Designing a minibinder against a Rap1a immunity protein domain

The target is a Rap1a immunity protein domain-containing protein from Pseudomonadota.

Target sequence, possibly a single domain of the protein: MDWNNRKMAALLVAAAIAAWMPLAYGKICTEKDAVAADAMVDHLDSWAQVNSTFSKYGHCDDGGIAEGYSEAIARLLIDHWKALPELDKQIKLNPPLESFVRRHINSTLDTDDLAKIITLSTRSCPKGISPLCKALANAASQAEQ

Starting minibinder: LEKLFKKFQSLQSKLYELSMEIEKKMAIAKENGDKKAKKEAKELKKEMRAVFKAFLQTMVEIDEAA

Co-folded model of the target and the binder:
């Protein structure tokens, strides 16, 4: 591959990165980071795994990867609500995780899912974690409008 | 390398098409309570995730070949 073709290849890849690759403030999400982060999206079966992914790949939280995180977080909230106390535990271990979870409760989610999150957080809040339930209800209510 | 660029461009175009179609179906589902549009948007989101994985892998292959 000659010099002109490599320069053209670099320009095309850079433009696609700007359109579809996540960019995180203060740290660059490399192509290999993005592949690894996207692979983890399909295996977020616990809040500990969510926290581990956030700690390793939070700088990749943009674009198509961010949409995958939102779907995975919605599934954990709705289908595994009884595990919500474990989310509270993970937030105490890593406080920035709370804002990560909240920003993924957004308008890319199904309106039925947003309504379920509101109902669970207002009517089925586990004892001792009312502030977390209020934060989740607020995020879902804002995403509905 | 030329084959990889054509694949890359095809995947990029497909991602754009899918994102537009998903947005349209989600708007229809929200406005009308349309269960068909909701199901279609869900299936398109699954397809977009698969295309996105191929897009990322193609970018890695181009970088390694260059």
């Amino acid at each position: 591959m000659d010099w002109n073709n490599r320069k053209m290849a670099a320009l095309l890849v850079a433009a696609a990165i700007a359109a579809w690759m996540p960019l995180a403030y203060g740290k660059i999400c490399t192509e290999k980071d993005a592949v690894a982060a996207d692979a983890m999206v399909d295996h977020l079966d616990s809040w500990a795994q969510v926290n581990s992914t956030f700690s390793k790949y939070g700088h990749c939280d943009d674009g198509g990867i961010a949409e995958g995180y939102s779907e995975a977080i919605a599934r954990l909230l709705i289908d595994h609500w009884k595990a919500l106390p474990e989310l509270d535990k993970q937030i105490k271990l890593n406080p920035p995780l709370e804002s990560f979870v909240r920003r993924h409760i957004n308008s890319t989610l199904d309106t039925d899912d947003l309504a379920k999150i509101i109902t669970l957080s207002t009517r089925s809040c586990p004892k001792g974690i009312s502030p977390l339930c209020k934060a989740l209800a607020n995020a879902a209510s804002q995403a509905e409008q | 390398l030329e084959k990889l660029f054509k694949k890359f461009q095809s995947l990029q175009s497909k991602l754009y098409e899918l994102s537009m179609e998903i947005e349209k179906k989600m708007a229809i589902a929200k406005e009308n309570g349309d269960k068909k549009a909701k199901k279609e948007a869900k299936e398109l989101k699954k397809e977009m995730r698969a295309v996105f994985k191929a897009f990322l892998q193609t970018m890695v292959e181009i970088d390694e070949a260059a």

All structures and effects on binding here are computed estimates, presumably sensible ones, and none has been measured.

What does M59N, in the binder's second helix, do to the starting design, our first reference? Predicted affinity stays about the same, and the change is not kept. Methionine lies against target M21 and E31, whereas the shorter, polar asparagine keeps only E31. The pose shifts, taking binder F8 off target A16 and binder L15 and M48 off target W20, which suggests that these hydrophobic contacts contribute little.

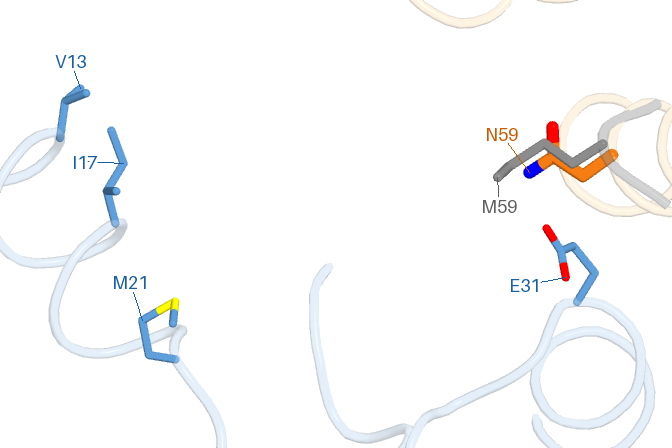
M59N near target V13, I17, M21 and E31, with the old side chain gray, the new one orange and target residues blue. In every panel, a dashed line is a polar contact in that particular model; the text counts only contacts that most of the models share.

How does a mutant with K30R in the first helix and K53N in the second fare? It ranks lower. In the reference, binder K30 rests against target T111, and K53 forms salt bridges with target D38 and D42. The mutant cannot be placed reliably. Losing a positive charge beside those aspartates is a plausible cause, but neither change is tested alone.

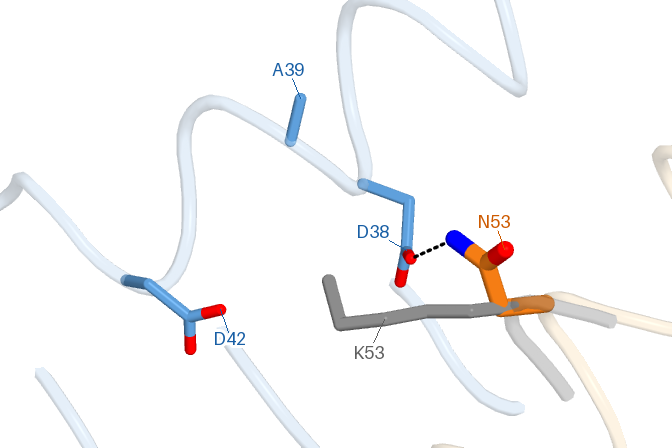
K53N with target D38, A39 and D42.

Does E64D, near the binder's C-terminus, make a difference? It comes out about level in the prediction, so the reference stands. Glutamate only grazes target K32, while aspartate forms a salt bridge with it. An added charge pair does not always bring a gain.

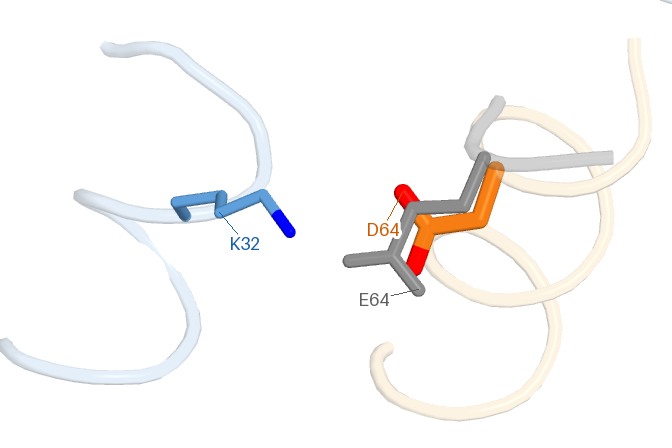
E64D with target K32.

What about reversing a charge early in the second helix with K35E? Predicted affinity is higher, and this mutant becomes the reference. Lysine has no lasting contact with the target, and glutamate sits near target D112, where like charges should repel. Binder F8 also leaves target A16, and binder L15 and M48 leave target W20. These contacts do not explain the gain.

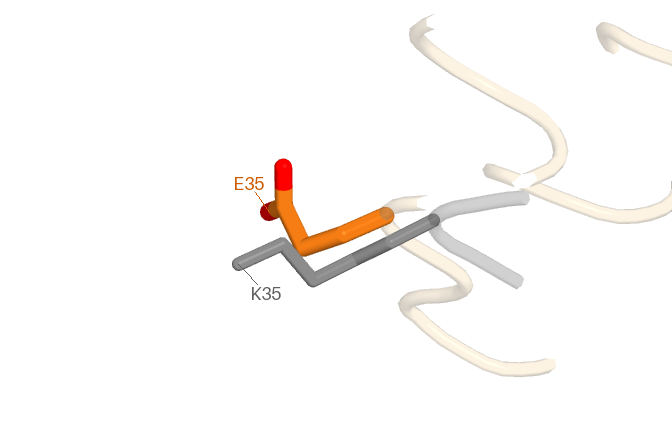
K35E, with no target residue near enough to draw.

What happens with R49L, in the middle of the second helix? The modelled interface deteriorates sharply. Arginine forms salt bridges with target D38 and D42 and leans on V41, whereas the mutant has no dependable pose. Leucine could offer a hydrophobic surface to valine but cannot pair with aspartates, so the lost charge probably matters.

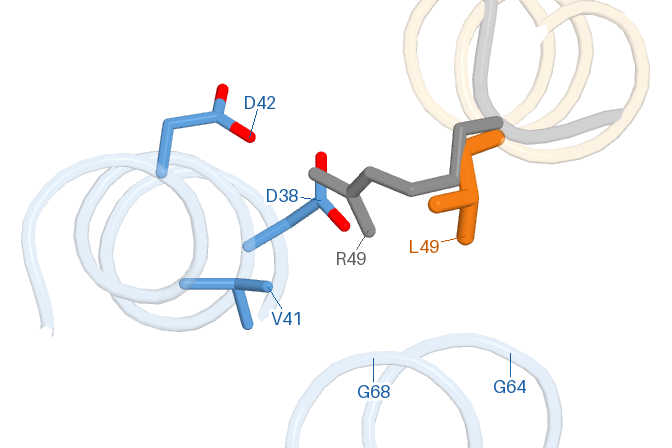
R49L laid onto the reference pose, with target D38, V41, D42, G64 and G68.

Where does the combination of K30Y and R49M land? It comes out far behind in the prediction. Tyrosine replaces the lysine beside target T111, methionine replaces the arginine paired with target D38 and D42, and the binder's placement becomes uncertain. Methionine is long and flexible but uncharged, which fits the reading of R49L, although K30Y may contribute.

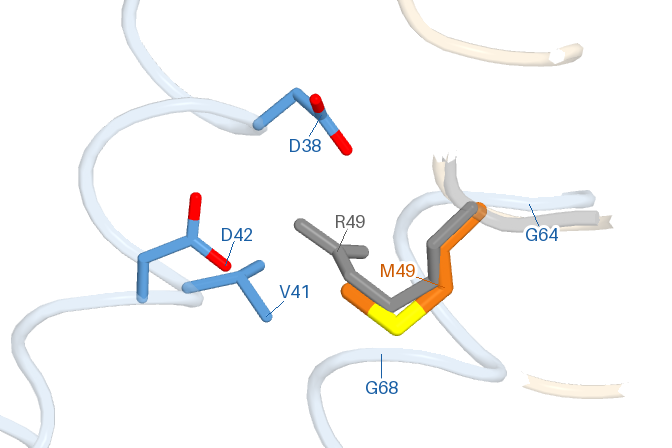
R49M laid onto the reference pose, with target D38, V41, D42, G64 and G68.

How do K45L and K53R, both in the second helix, perform together? Predicted affinity is much lower, with no trustworthy pose. Binder K45 forms a salt bridge with target E71 and a hydrogen bond to the backbone of target T108, and a leucine side chain can do neither. K53R keeps the charge facing target D38 and D42 but alters its shape. K45L looks the more disruptive, though the effects cannot be separated.

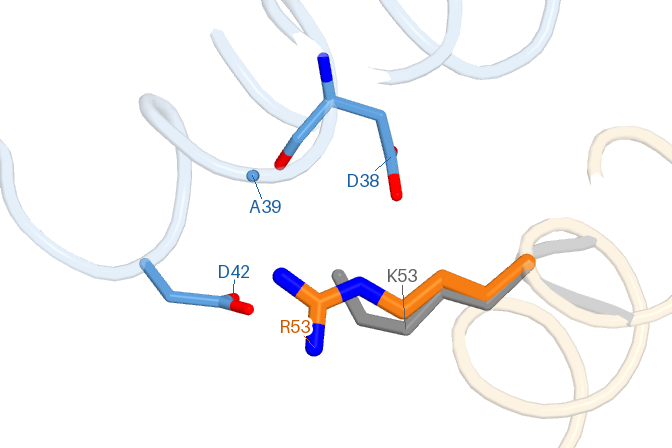
K53R overlaid on the reference pose, with target D38, A39 and D42.

What is the effect of K42N, about one helical turn before binder K45? The mutant ranks lower. Lysine only brushes target D110, yet with asparagine the complex is no longer predicted with confidence. A positive charge may help near this acidic loop even without close contact.

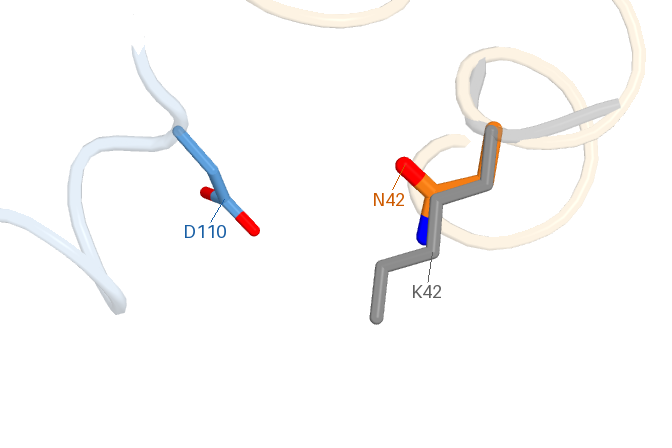
K42N overlaid on the reference pose, with target D110.

What follows from pairing R49D with V60K, late in the second helix? Predicted affinity is far lower, and no clear arrangement emerges. Aspartate would put a negative charge where arginine pairs with target D38 and D42, while lysine replaces the valine resting on target E31. Repulsion at position 49 is a likely factor, consistent with the other mutants that lose this arginine, but V60K may share the blame.

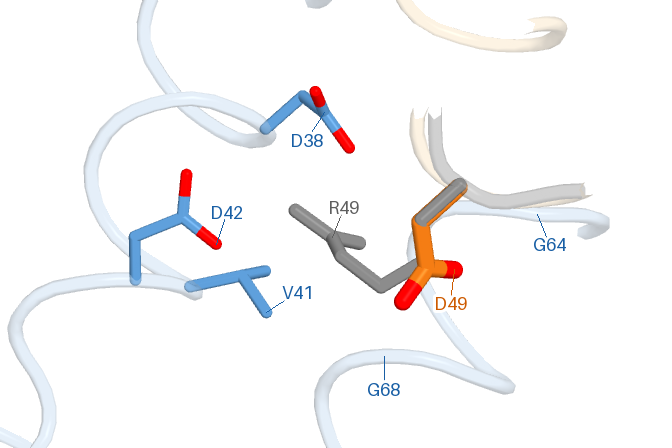
R49D set on the reference pose, with target D38, V41, D42, G64 and G68.

How does the design respond to arginines introduced by K45R and V60R? It falls far behind in the prediction and lacks a reliable pose. Arginine keeps the charge at position 45, but its broad tip may not reproduce lysine's fit to target E71 and T108. At position 60 it adds considerable bulk beside target E31. Either change, or both, could be responsible.

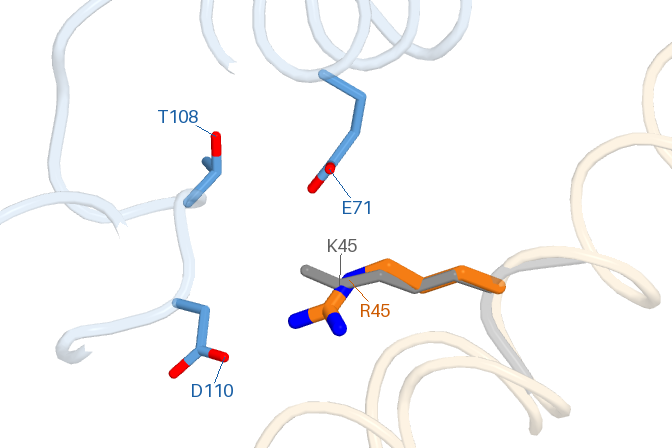
K45R set on the reference pose, with target E71, T108 and D110.

What do M48E and L56R, both along the second helix, do? The modelled interface deteriorates greatly. In the reference, binder M48 just reaches target E67, and L56 nestles against target A34, V35 and D38. The mutant's contacts are uncertain, but glutamate could repel E67, and arginine may fit poorly into the partly hydrophobic patch that holds leucine.

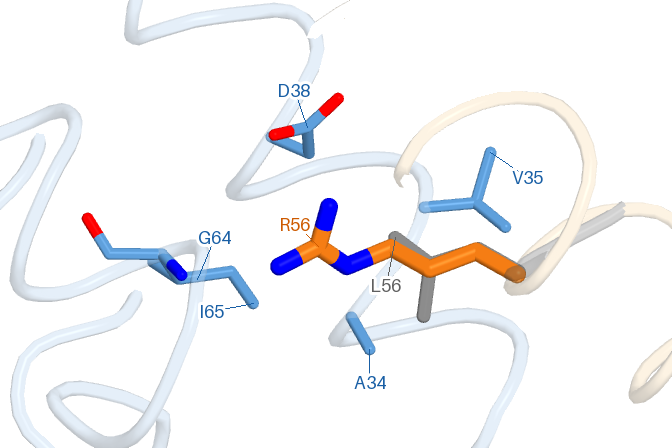
L56R superimposed on the reference pose, with target A34, V35, D38, G64 and I65.

What does V60K do by itself? Predicted affinity is lower. Valine sits against target E31, and although lysine might seem a natural partner for glutamate, no convincing pose results. Together with the double mutants carrying V60K or V60R, this suggests that a compact side chain suits the position better than a long, positive one.

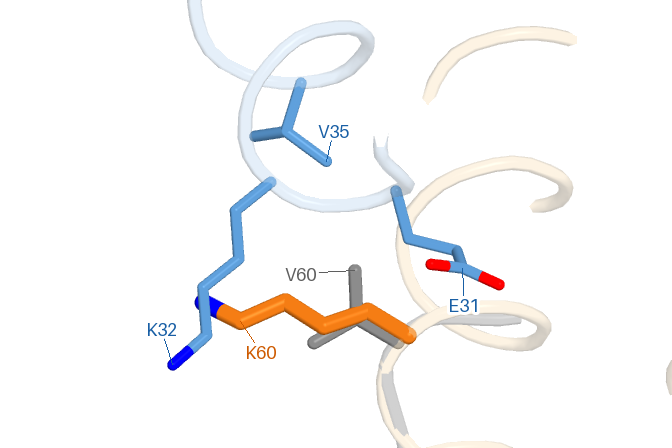
V60K superimposed on the reference pose, with target E31, K32 and V35.

How does M48K, midway along the second helix, compare? It comes out far ahead in the prediction and becomes the reference, with K35E retained. Methionine's glancing contact with target E67 gives way to a salt bridge. Lysine has a similar reach and ends in a positive charge, so it probably extends the charge pairing of binder K45, R49 and K53 along this acidic surface.

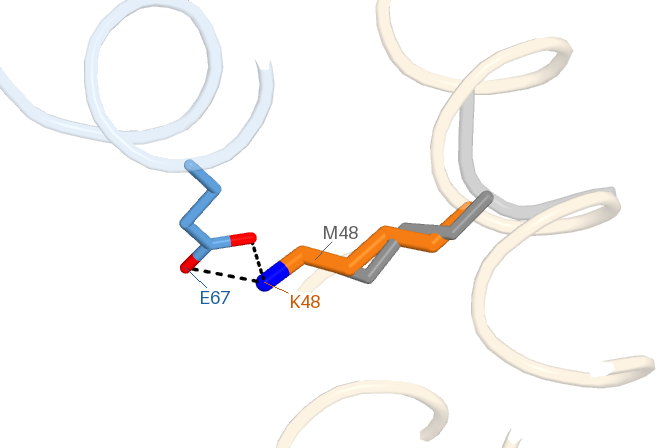
M48K with target E67.

Does K38R, early in the second helix, alter the picture? Predicted affinity is essentially unchanged, and lysine stays. K38 lies against target D112 and forms a salt bridge with it. Arginine contacts both D110 and D112 and moves the bridge to D110, while binder K30 gains a contact with target T111. Exchanging one acidic partner for another appears to be an even trade.

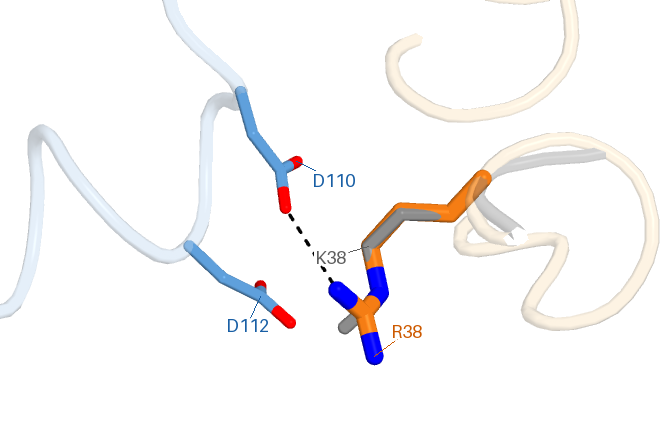
K38R with target D110 and D112, the old binder laid onto the new pose.

What happens when E35K restores the original lysine and K48S puts serine at position 48? The mutant ranks far lower. Neither new residue keeps a steady target contact: position 35 no longer holds a like charge near target D112, and position 48 loses its salt bridge with target E67. Binder R49 gains a hydrogen bond to the backbone of target D38, which does not compensate. The lost bridge is a likely cause, but both changes remove earlier gains, so their shares are unknown.

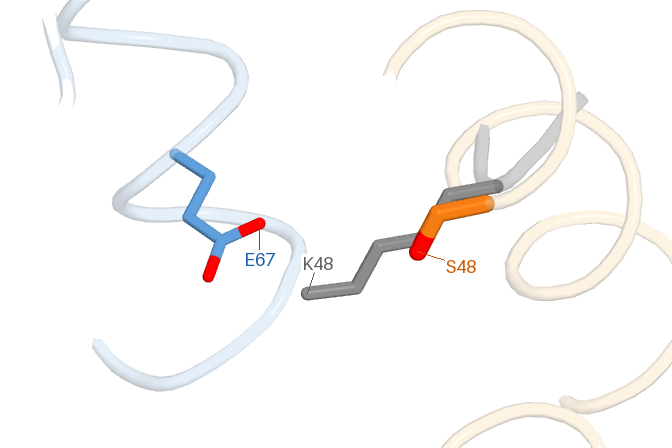
K48S with target E67.

What comes of E23Q in the first helix together with M59N in the second? The modelled interface improves, and both changes are kept. Position 23 has no steady target contact before or after, and position 59 touches target E31 with either side chain, so the contacts leave the gain unexplained. Removing a negative charge may suit an acidic target. However, M59N was neutral only in a different background, so neither change can take sole credit.

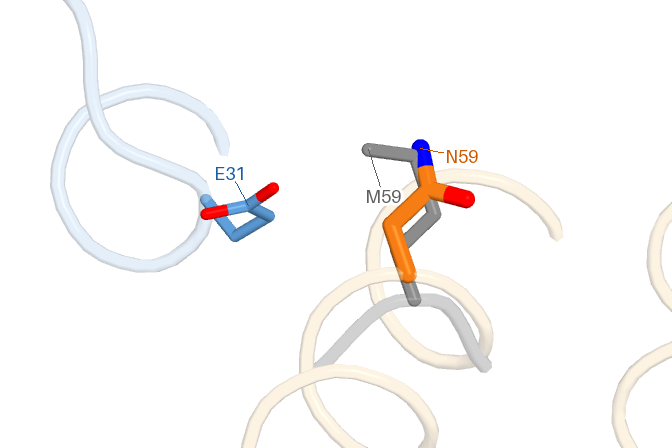
M59N with target E31.

The best design overall is this last mutant, which carries E23Q, K35E, M48K and M59N. It ranks far higher than the start, and its interface is predicted with confidence.

Final sequence: LEKLFKKFQSLQSKLYELSMEIQKKMAIAKENGDEKAKKEAKELKKEKRAVFKAFLQTNVEIDEAA

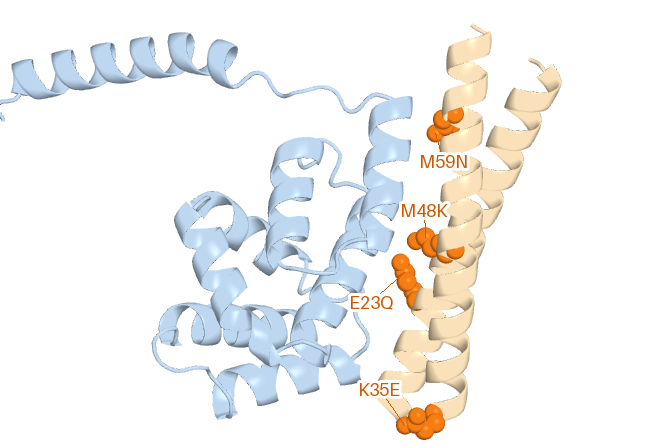
The whole final complex, with the target pale blue, the binder pale orange and side chains that differ from the start as orange spheres.

The predictions favor a binder whose second helix presents long, positive side chains to the target's acidic surface. Binder R49 and K53 pair with target D38 and D42, K48 with target E67, and K45 with target E71 and the T108 backbone. Binder K38 and K42 meet target D112 and D110, respectively. Single changes give the strongest support to arginine at 49 and lysine at 48, followed by lysine at 42, while position 38 accepts either. Glutamate is favored over lysine at 35, for reasons the contacts do not show.

Alongside these charges, the favored design keeps hydrophobic side chains: binder F52 against target D38, G64 and I65, L56 against target A34, V35 and D38, V60 against target E31 and K32, and M26 against target T108. F52 and M26 are never varied, so their importance is untested. The predictions argue against neutral or acidic replacements for R49, against removing the charge at 42, and against lysine at 60, even with a glutamate nearby. Double mutants also suggest caution over replacing K45, K48, K53 or L56.